Student: The target is the DsrE/DsrF-like family protein from Picrophilus torridus.

Target sequence: MDRLLIIIVSGDKERAMLGMNFAMHTTIDTKLVLFGPSENLVTEDDDARNMASKLIENGIITTACINYVKDKPAESKLREMRIVLEPVGKIISDYIKDGYVPVTF

Starting minibinder: NVSYDNFDAGFFFDEEDVPEFASMMNFDSAESFLEFLLENAEENLEYFRRSGGDYRVIIELLEAQIRVVRRLLREVRSQ

Predicted complex (target, then binder):
């Protein structure tokens, strides 16, 4: 397995942090998308926010889904973190077509 | 997003990948790792199904992942 697409969905800190921490430390070529309650979690929890910021700095987080957070408090907070907000359905499909193996958390 | 509604099982990790993946995620066994992935995917699927939003791509992805993980669990448990 040469390429991973990690999709962090869960708003549960333990589950989300497991996926994010793996993405930060793996040697596998890995990209990460935030999609769902995890988008609130990374704006509301200090540990999750710090991990997400590190993932952004390392170019691992590609996007968070605008459709989930649009017009909610998390939208502006995610933009302040410099996360790209776009519809992620096509992005996920395109990564999978490029050989990224998907795993959801 | 609508243009890609079904995910082939071949897009997912396979039996050969599981031991390394479980080890890298610090699970005691392949079975415990797959059980975690299954429970997590089932809860996430339920969340999106109840949300009422247009989340067809992630729903179909989660459904495919669940099918793959259930197959892998049967294989691990039969050994």
């Amino acid at each position: 397995m040469d390429r991973l697409l990690i999709i962090i969905v869960s708003g549960d800190k333990e589950r989300a942090m497991l996926g994010m921490n793996f993405a930060m430390h793996t040697t596998i070529d890995t990209k990460l998308v935030l999609f769902g309650p995890s988008e609130n979690l990374v704006t509301e929890d200090d540990d999750a926010r710090n991990m997400a910021s590190k993932l952004i700095e390392n170019g691992i987080i590609t996007t968070a889904c605008i459709n989930y957070v649009k017009d909610k408090p998390a939208e502006s907070k995610l933009r302040e973190m410099r996360i790209v907000l776009e519809p992620v359905g096509k992005i996920i499909s395109d990564y999978i077509k490029d050989g990224y193996v998907p795993v959801t958390f | 997003n609508v243009s890609y509604d079904n995910f082939d099982a071949g897009f997912f990790f396979d039996e050969e990948d599981v031991p390394e993946f479980a080890s890298m995620m610090n699970f005691d066994s392949a079975e415990s790792f797959l059980e975690f992935l299954l429970e997590n995917a089932e809860e996430n699927l339920e969340y999106f199904r109840r949300s009422g939003g247009d989340y067809r791509v992630i729903i179909e992805l989660l459904e495919a992942q669940i099918r793959v993980v259930r197959r892998l669990l049967r294989e691990v448990r039969s050994q």

The structures and the effects of mutations discussed here are computed predictions for the interface, not measurements.

What do N44E and F48Y do to the starting binder?

Tutor: The mutant scores far below it. Originally, N44 hydrogen-bonds to the backbone of target F105, and both N44 and F48 contact target V9, with F48 also reaching F35. The mutant cannot be placed reliably, so its contacts are unknown. The start remains our reference.

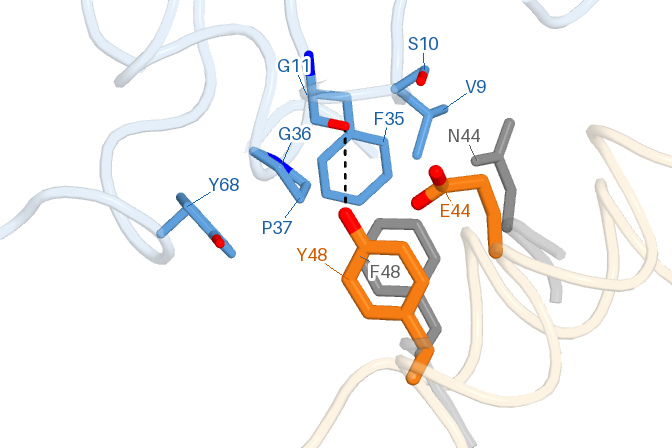
N44E and F48Y near target V9, F35 and P37, with old side chains gray, new ones orange and target residues blue. The close-ups each come from a single predicted structure, whose polar contacts are dashed; the text follows the consensus of the predictions, so the two can differ.

Student: What about F48Y with A41N?

Tutor: The modelled interaction gets much weaker. Y48 keeps the phenylalanine's contacts and adds a hydrogen bond to the target's F35 backbone, while residue 41 still only grazes target T104. Elsewhere, binder F13 loses target V101 and binder F21 loses L4 and V103, so the pair may disturb the wider fit.

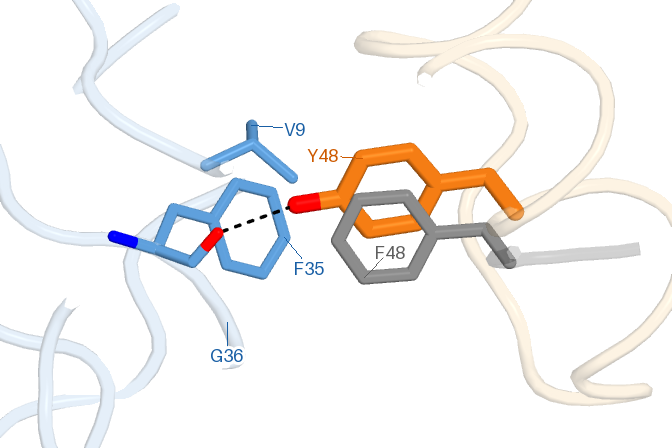
F48Y beside target V9, F35 and G36.

Student: And P19A with M25L?

Tutor: This mutant comes out ahead in the prediction and becomes the reference. Leucine keeps methionine's hydrophobic contacts with target L18 and F22 but gives up F105. Binder M24 gains target T26, while binder F21 loses L4 and V103. Residue 19 has no consistent target contact either way. Alanine may suit the first helix better, but the two effects cannot be separated.

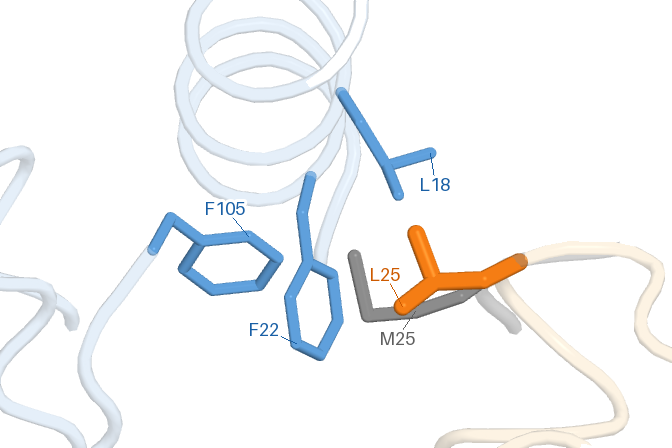
M25L with target L18, F22 and F105.

Student: What happens with F11V and I58V?

Tutor: It scores about level with the reference, which stays. V11 still touches target I96, and V58 still touches target F35, so smaller hydrophobic side chains seem sufficient at both positions.

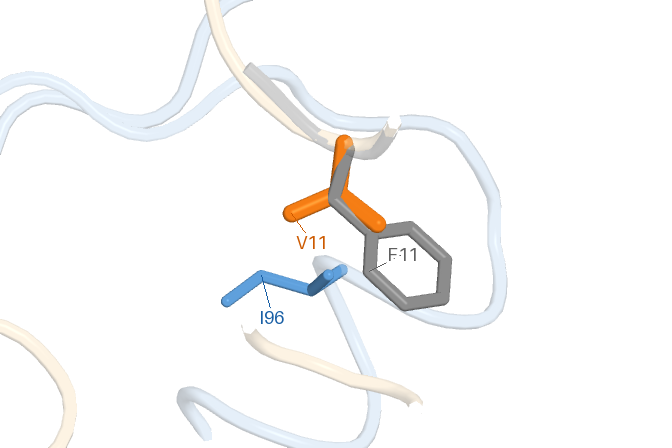
F11V next to target I96.

Student: How do F12Y and Y47F fare?

Tutor: They underperform in silico. F47 still rests against target P37 and Y68, but lacks the hydroxyl that hydrogen-bonded to Y68. Residue 12 leaves target P102 and only brushes V101, and binder F11 loses target I96. Either mutation could be responsible.

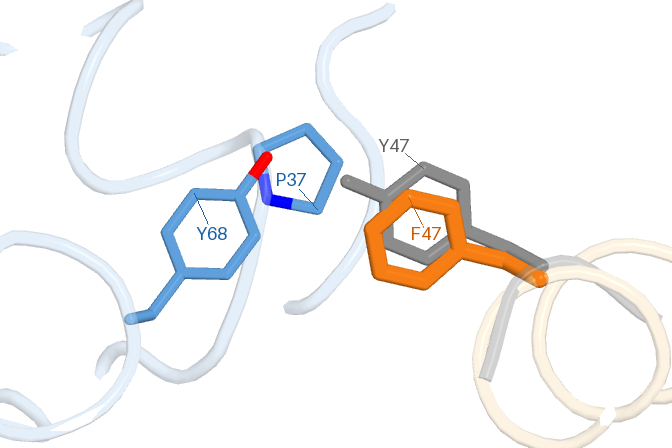
Y47F with target P37 and Y68.

Student: What about F13Y and F27S?

Tutor: Together they are predicted to diminish binding sharply. Y13 retains target V101 and V103 and adds a hydrogen bond to the P102 backbone. Serine, however, loses F27's contact with target L18, and binder M24 loses T26. Uncovering that hydrophobic patch is the likelier cost.

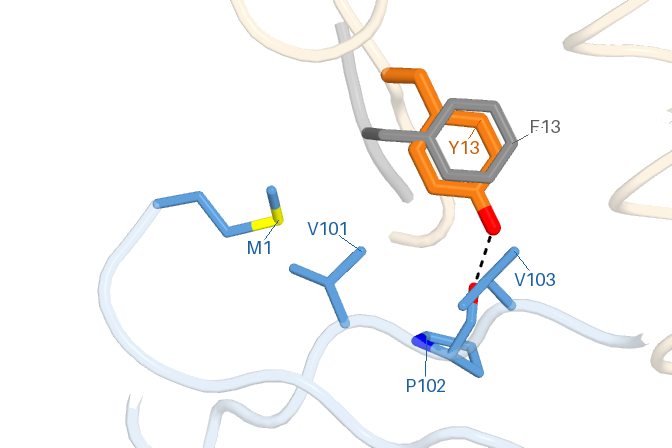
F13Y alongside target V101, P102 and V103.

Student: Suppose we make F36L and L37V.

Tutor: The mutant falls far behind in the prediction. Binder F36 lies against target R15, L18 and F105, whereas leucine only skims the first two. V37 also loses leucine's faint contact with target V103 and T104. Both side chains shrink, probably leaving this region underfilled.

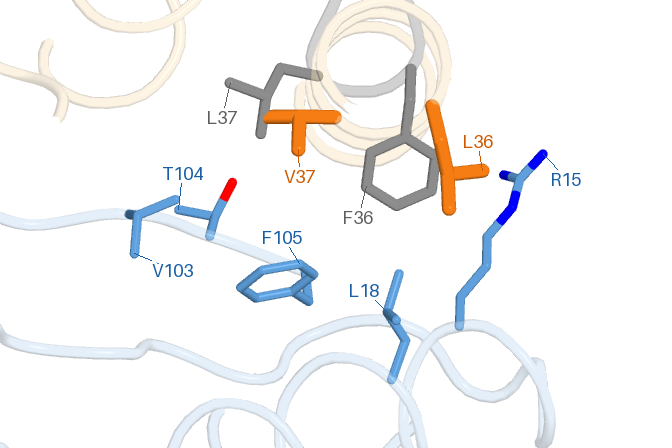
F36L and L37V facing target R15, L18, V103, T104 and F105.

Student: And F12W with N44V?

Tutor: That scores well below the reference. W12 keeps target P102 and V44 keeps target V9, but valine's side chain cannot make asparagine's hydrogen bond to the F105 backbone. Losing that bond is a plausible cause, though the bulkier tryptophan may contribute.

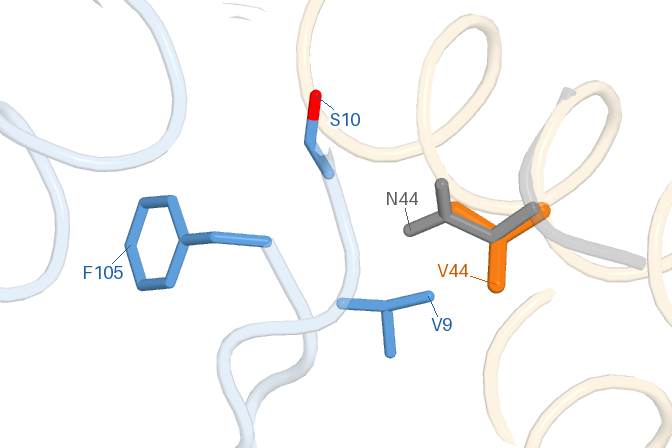
N44V near target V9, S10 and F105.

Student: What do F12A and Q65R do?

Tutor: They greatly weaken the modelled interaction. Binder Q65 hydrogen-bonds to both the backbone and side chain of target T104; arginine abandons T104 and bonds to the P102 backbone instead. A12 loses P102, and binder F13 loses V103. The binder's hold on the target's terminal strand appears to loosen at several points.

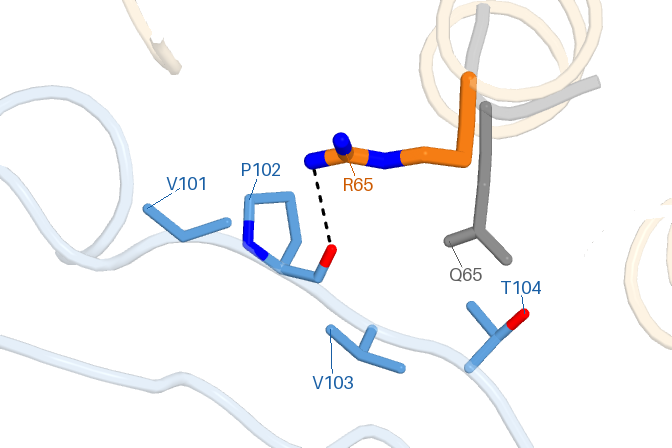
Q65R beside the target strand from V101 to T104.

Student: How about F11Q and L25I?

Tutor: The prediction hardly moves, so neither is kept. Q11 still contacts target I96, suggesting that this position needs no aromatic ring. I25, similar to leucine in size and hydrophobicity, preserves the contacts with target L18 and F22.

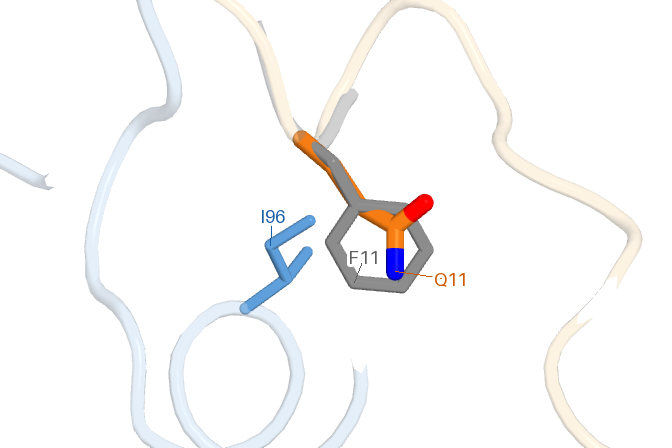
F11Q next to target I96.

Student: What about N1Q and V57H?

Tutor: The mutant ties with the reference in silico, and we keep the reference. Histidine sits against target G89 as valine does. Q1 picks up a glancing contact with target K90, and binder Y55 gains target Y68, without any evident benefit.

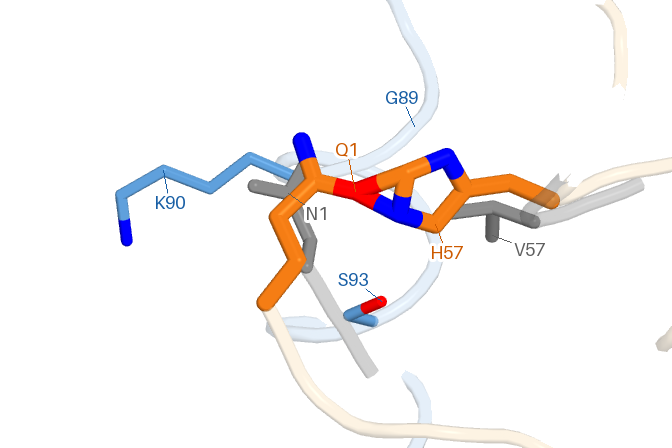
V57H and N1Q near target G89, K90 and S93.

Student: And Y47F paired with F12V?

Tutor: It comes out behind in the prediction. The hydrogen bond to target Y68 disappears again. V12 loses target P102 and only grazes M1 and V101, while binder F11 shifts from I96 to P102. Since both Y47F mutants also replace F12, the hydroxyl's own value remains uncertain.

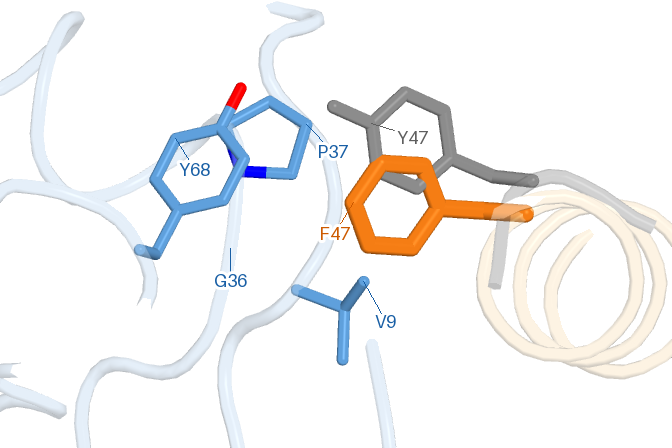
Y47F among target V9, G36, P37 and Y68.

Student: What happens with N40S and E43D?

Tutor: The pair is predicted to boost binding, and this mutant becomes the reference. Previously, N40 hydrogen-bonded to target R15 and the T104 backbone and touched F105; serine simply rests against R15. D43 preserves glutamate's salt bridge to R15. These contacts don't explain the gain, though shorter side chains might fit around the arginine with less strain.

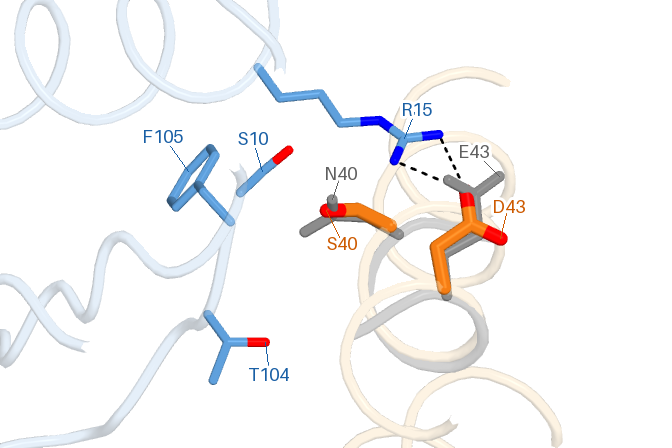
N40S and E43D with target S10, R15, T104 and F105.

Student: What do N44E and F48Y do on this new reference?

Tutor: The mutant scores far below it, again with no trustworthy placement on the target. Unlike asparagine, a charged glutamate cannot donate a hydrogen bond, so it may be poorly suited to the target's F105 backbone. That is an inference from chemistry alone.

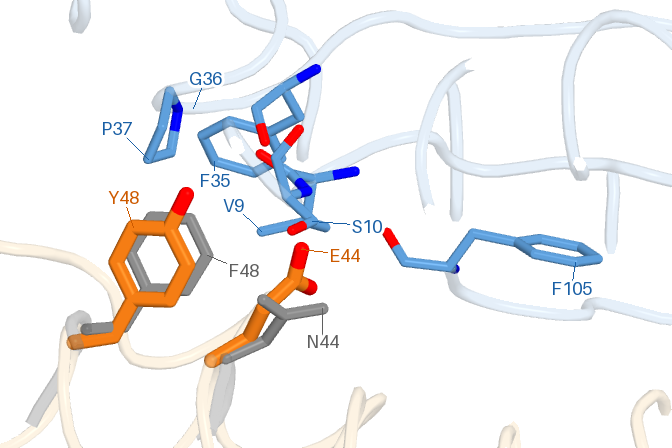
N44E and F48Y laid onto the earlier design's pose, near target V9, F35 and F105.

Student: And F48Y with Q65E?

Tutor: Predicted binding is essentially unchanged, and the reference stays. Y48 keeps target V9 and F35 and adds a hydrogen bond to the V9 backbone. E65 retains glutamine's hydrogen bonds to target T104. Tyrosine can therefore be accommodated here, which points toward N44E as the main problem in the previous mutant.

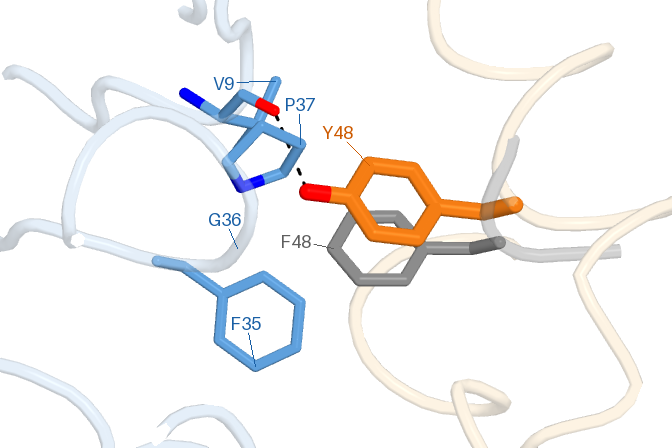
F48Y with target V9, F35, G36 and P37.

Student: How do F11D and M24Q fare?

Tutor: They score about the same as the reference and are not carried forward. Even aspartate at position 11 keeps the contact with target I96. Q24 stays against target F22 and swaps methionine's nonpolar contact with T26 for a hydrogen bond, apparently an even trade.

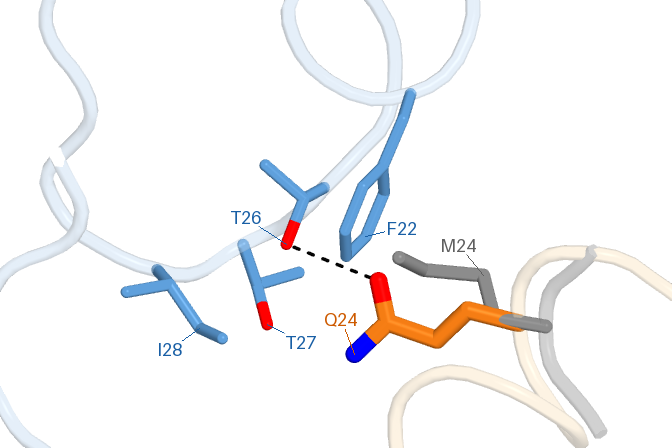
M24Q near target F22, T26, T27 and I28.

Student: What about F21P and A41N?

Tutor: The mutant badly underperforms in silico. P21 keeps target F22 but loses M1, while N41 now hydrogen-bonds to the target's T104 backbone. Farther away, binder F48 and Y55 lose target F35, and V57 loses G89. Proline lacks the backbone NH that a helix relies on, so it may distort the first helix and shift the binder.

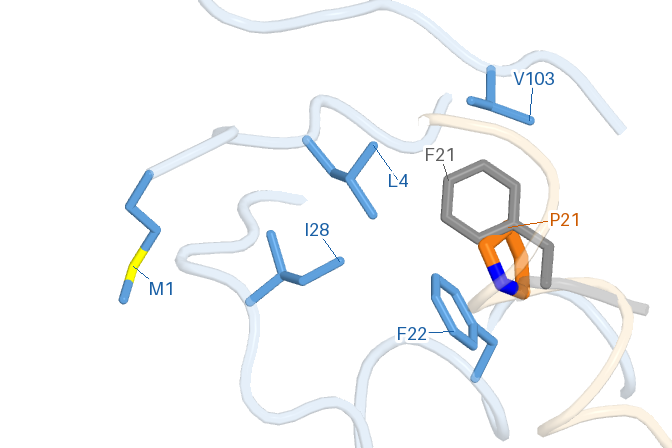
F21P among target M1, L4, F22, I28 and V103.

Student: And A41N with Q65E?

Tutor: Neither gain nor loss emerges in the prediction. N41, like alanine, only brushes target T104, while E65 keeps the hydrogen bonds to T104 and also touches V103. This makes F21P the stronger suspect in the previous mutant. A41N and F48Y are each tolerated alongside Q65E, yet score poorly together on the starting design, so context seems to matter.

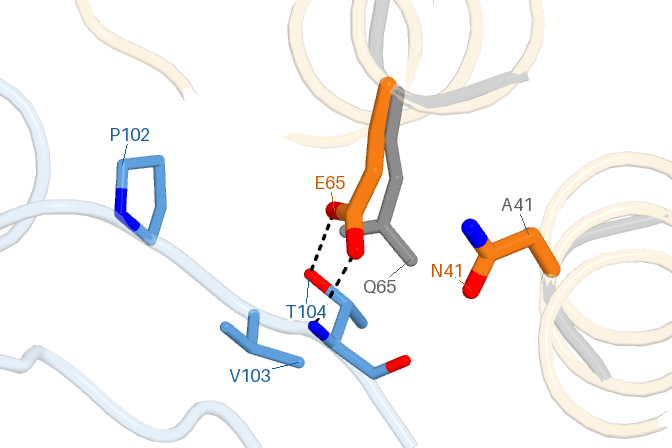
Q65E and A41N beside target P102, V103 and T104.

Student: Which design is best overall, and what does this target want?

Tutor: The best carries P19A, M25L, N40S and E43D. It scores above the start and has a confidently predicted interface.

Final sequence: NVSYDNFDAGFFFDEEDVAEFASMLNFDSAESFLEFLLESAEDNLEYFRRSGGDYRVIIELLEAQIRVVRRLLREVRSQ

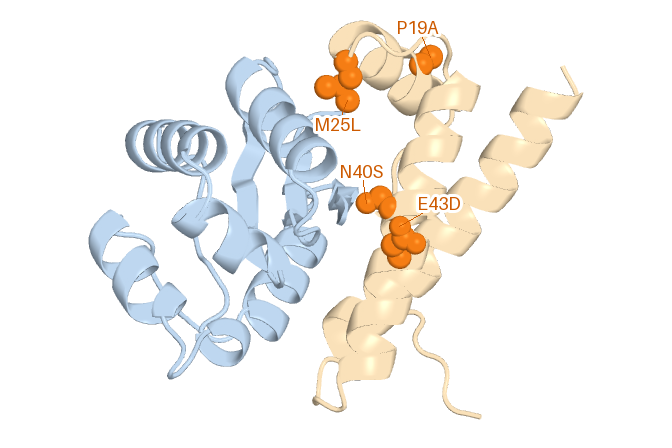
The final complex, with the target pale blue, the binder pale orange and side chains that differ from the start as orange spheres.

Tutor: Because the mutations come in pairs, individual preferences are inferences. The predictions favor broad hydrophobic coverage: binder F36 and F27 around target L18, F21 and leucine or isoleucine at 25 against F22, F12 and F13 along V101 to V103, and an aromatic residue at 48 over V9 and F35.

They also favor a few well-placed polar groups: N44 bonding to the target's F105 backbone, glutamine or glutamate at 65 bonding to T104, and possibly Y47's hydroxyl bonding to Y68. Around target R15, they prefer the acidic E39 and D43 with a small S40. Binder positions 11, 24, 57 and 58 look more forgiving.

The changes to avoid, on these predictions, are shrinking F27 or F36, replacing F12 or N44, and introducing proline at 21 or arginine at 65. An extra hydrogen bond is not enough reason to keep a mutation, since several mutants gain one without any rise in predicted binding.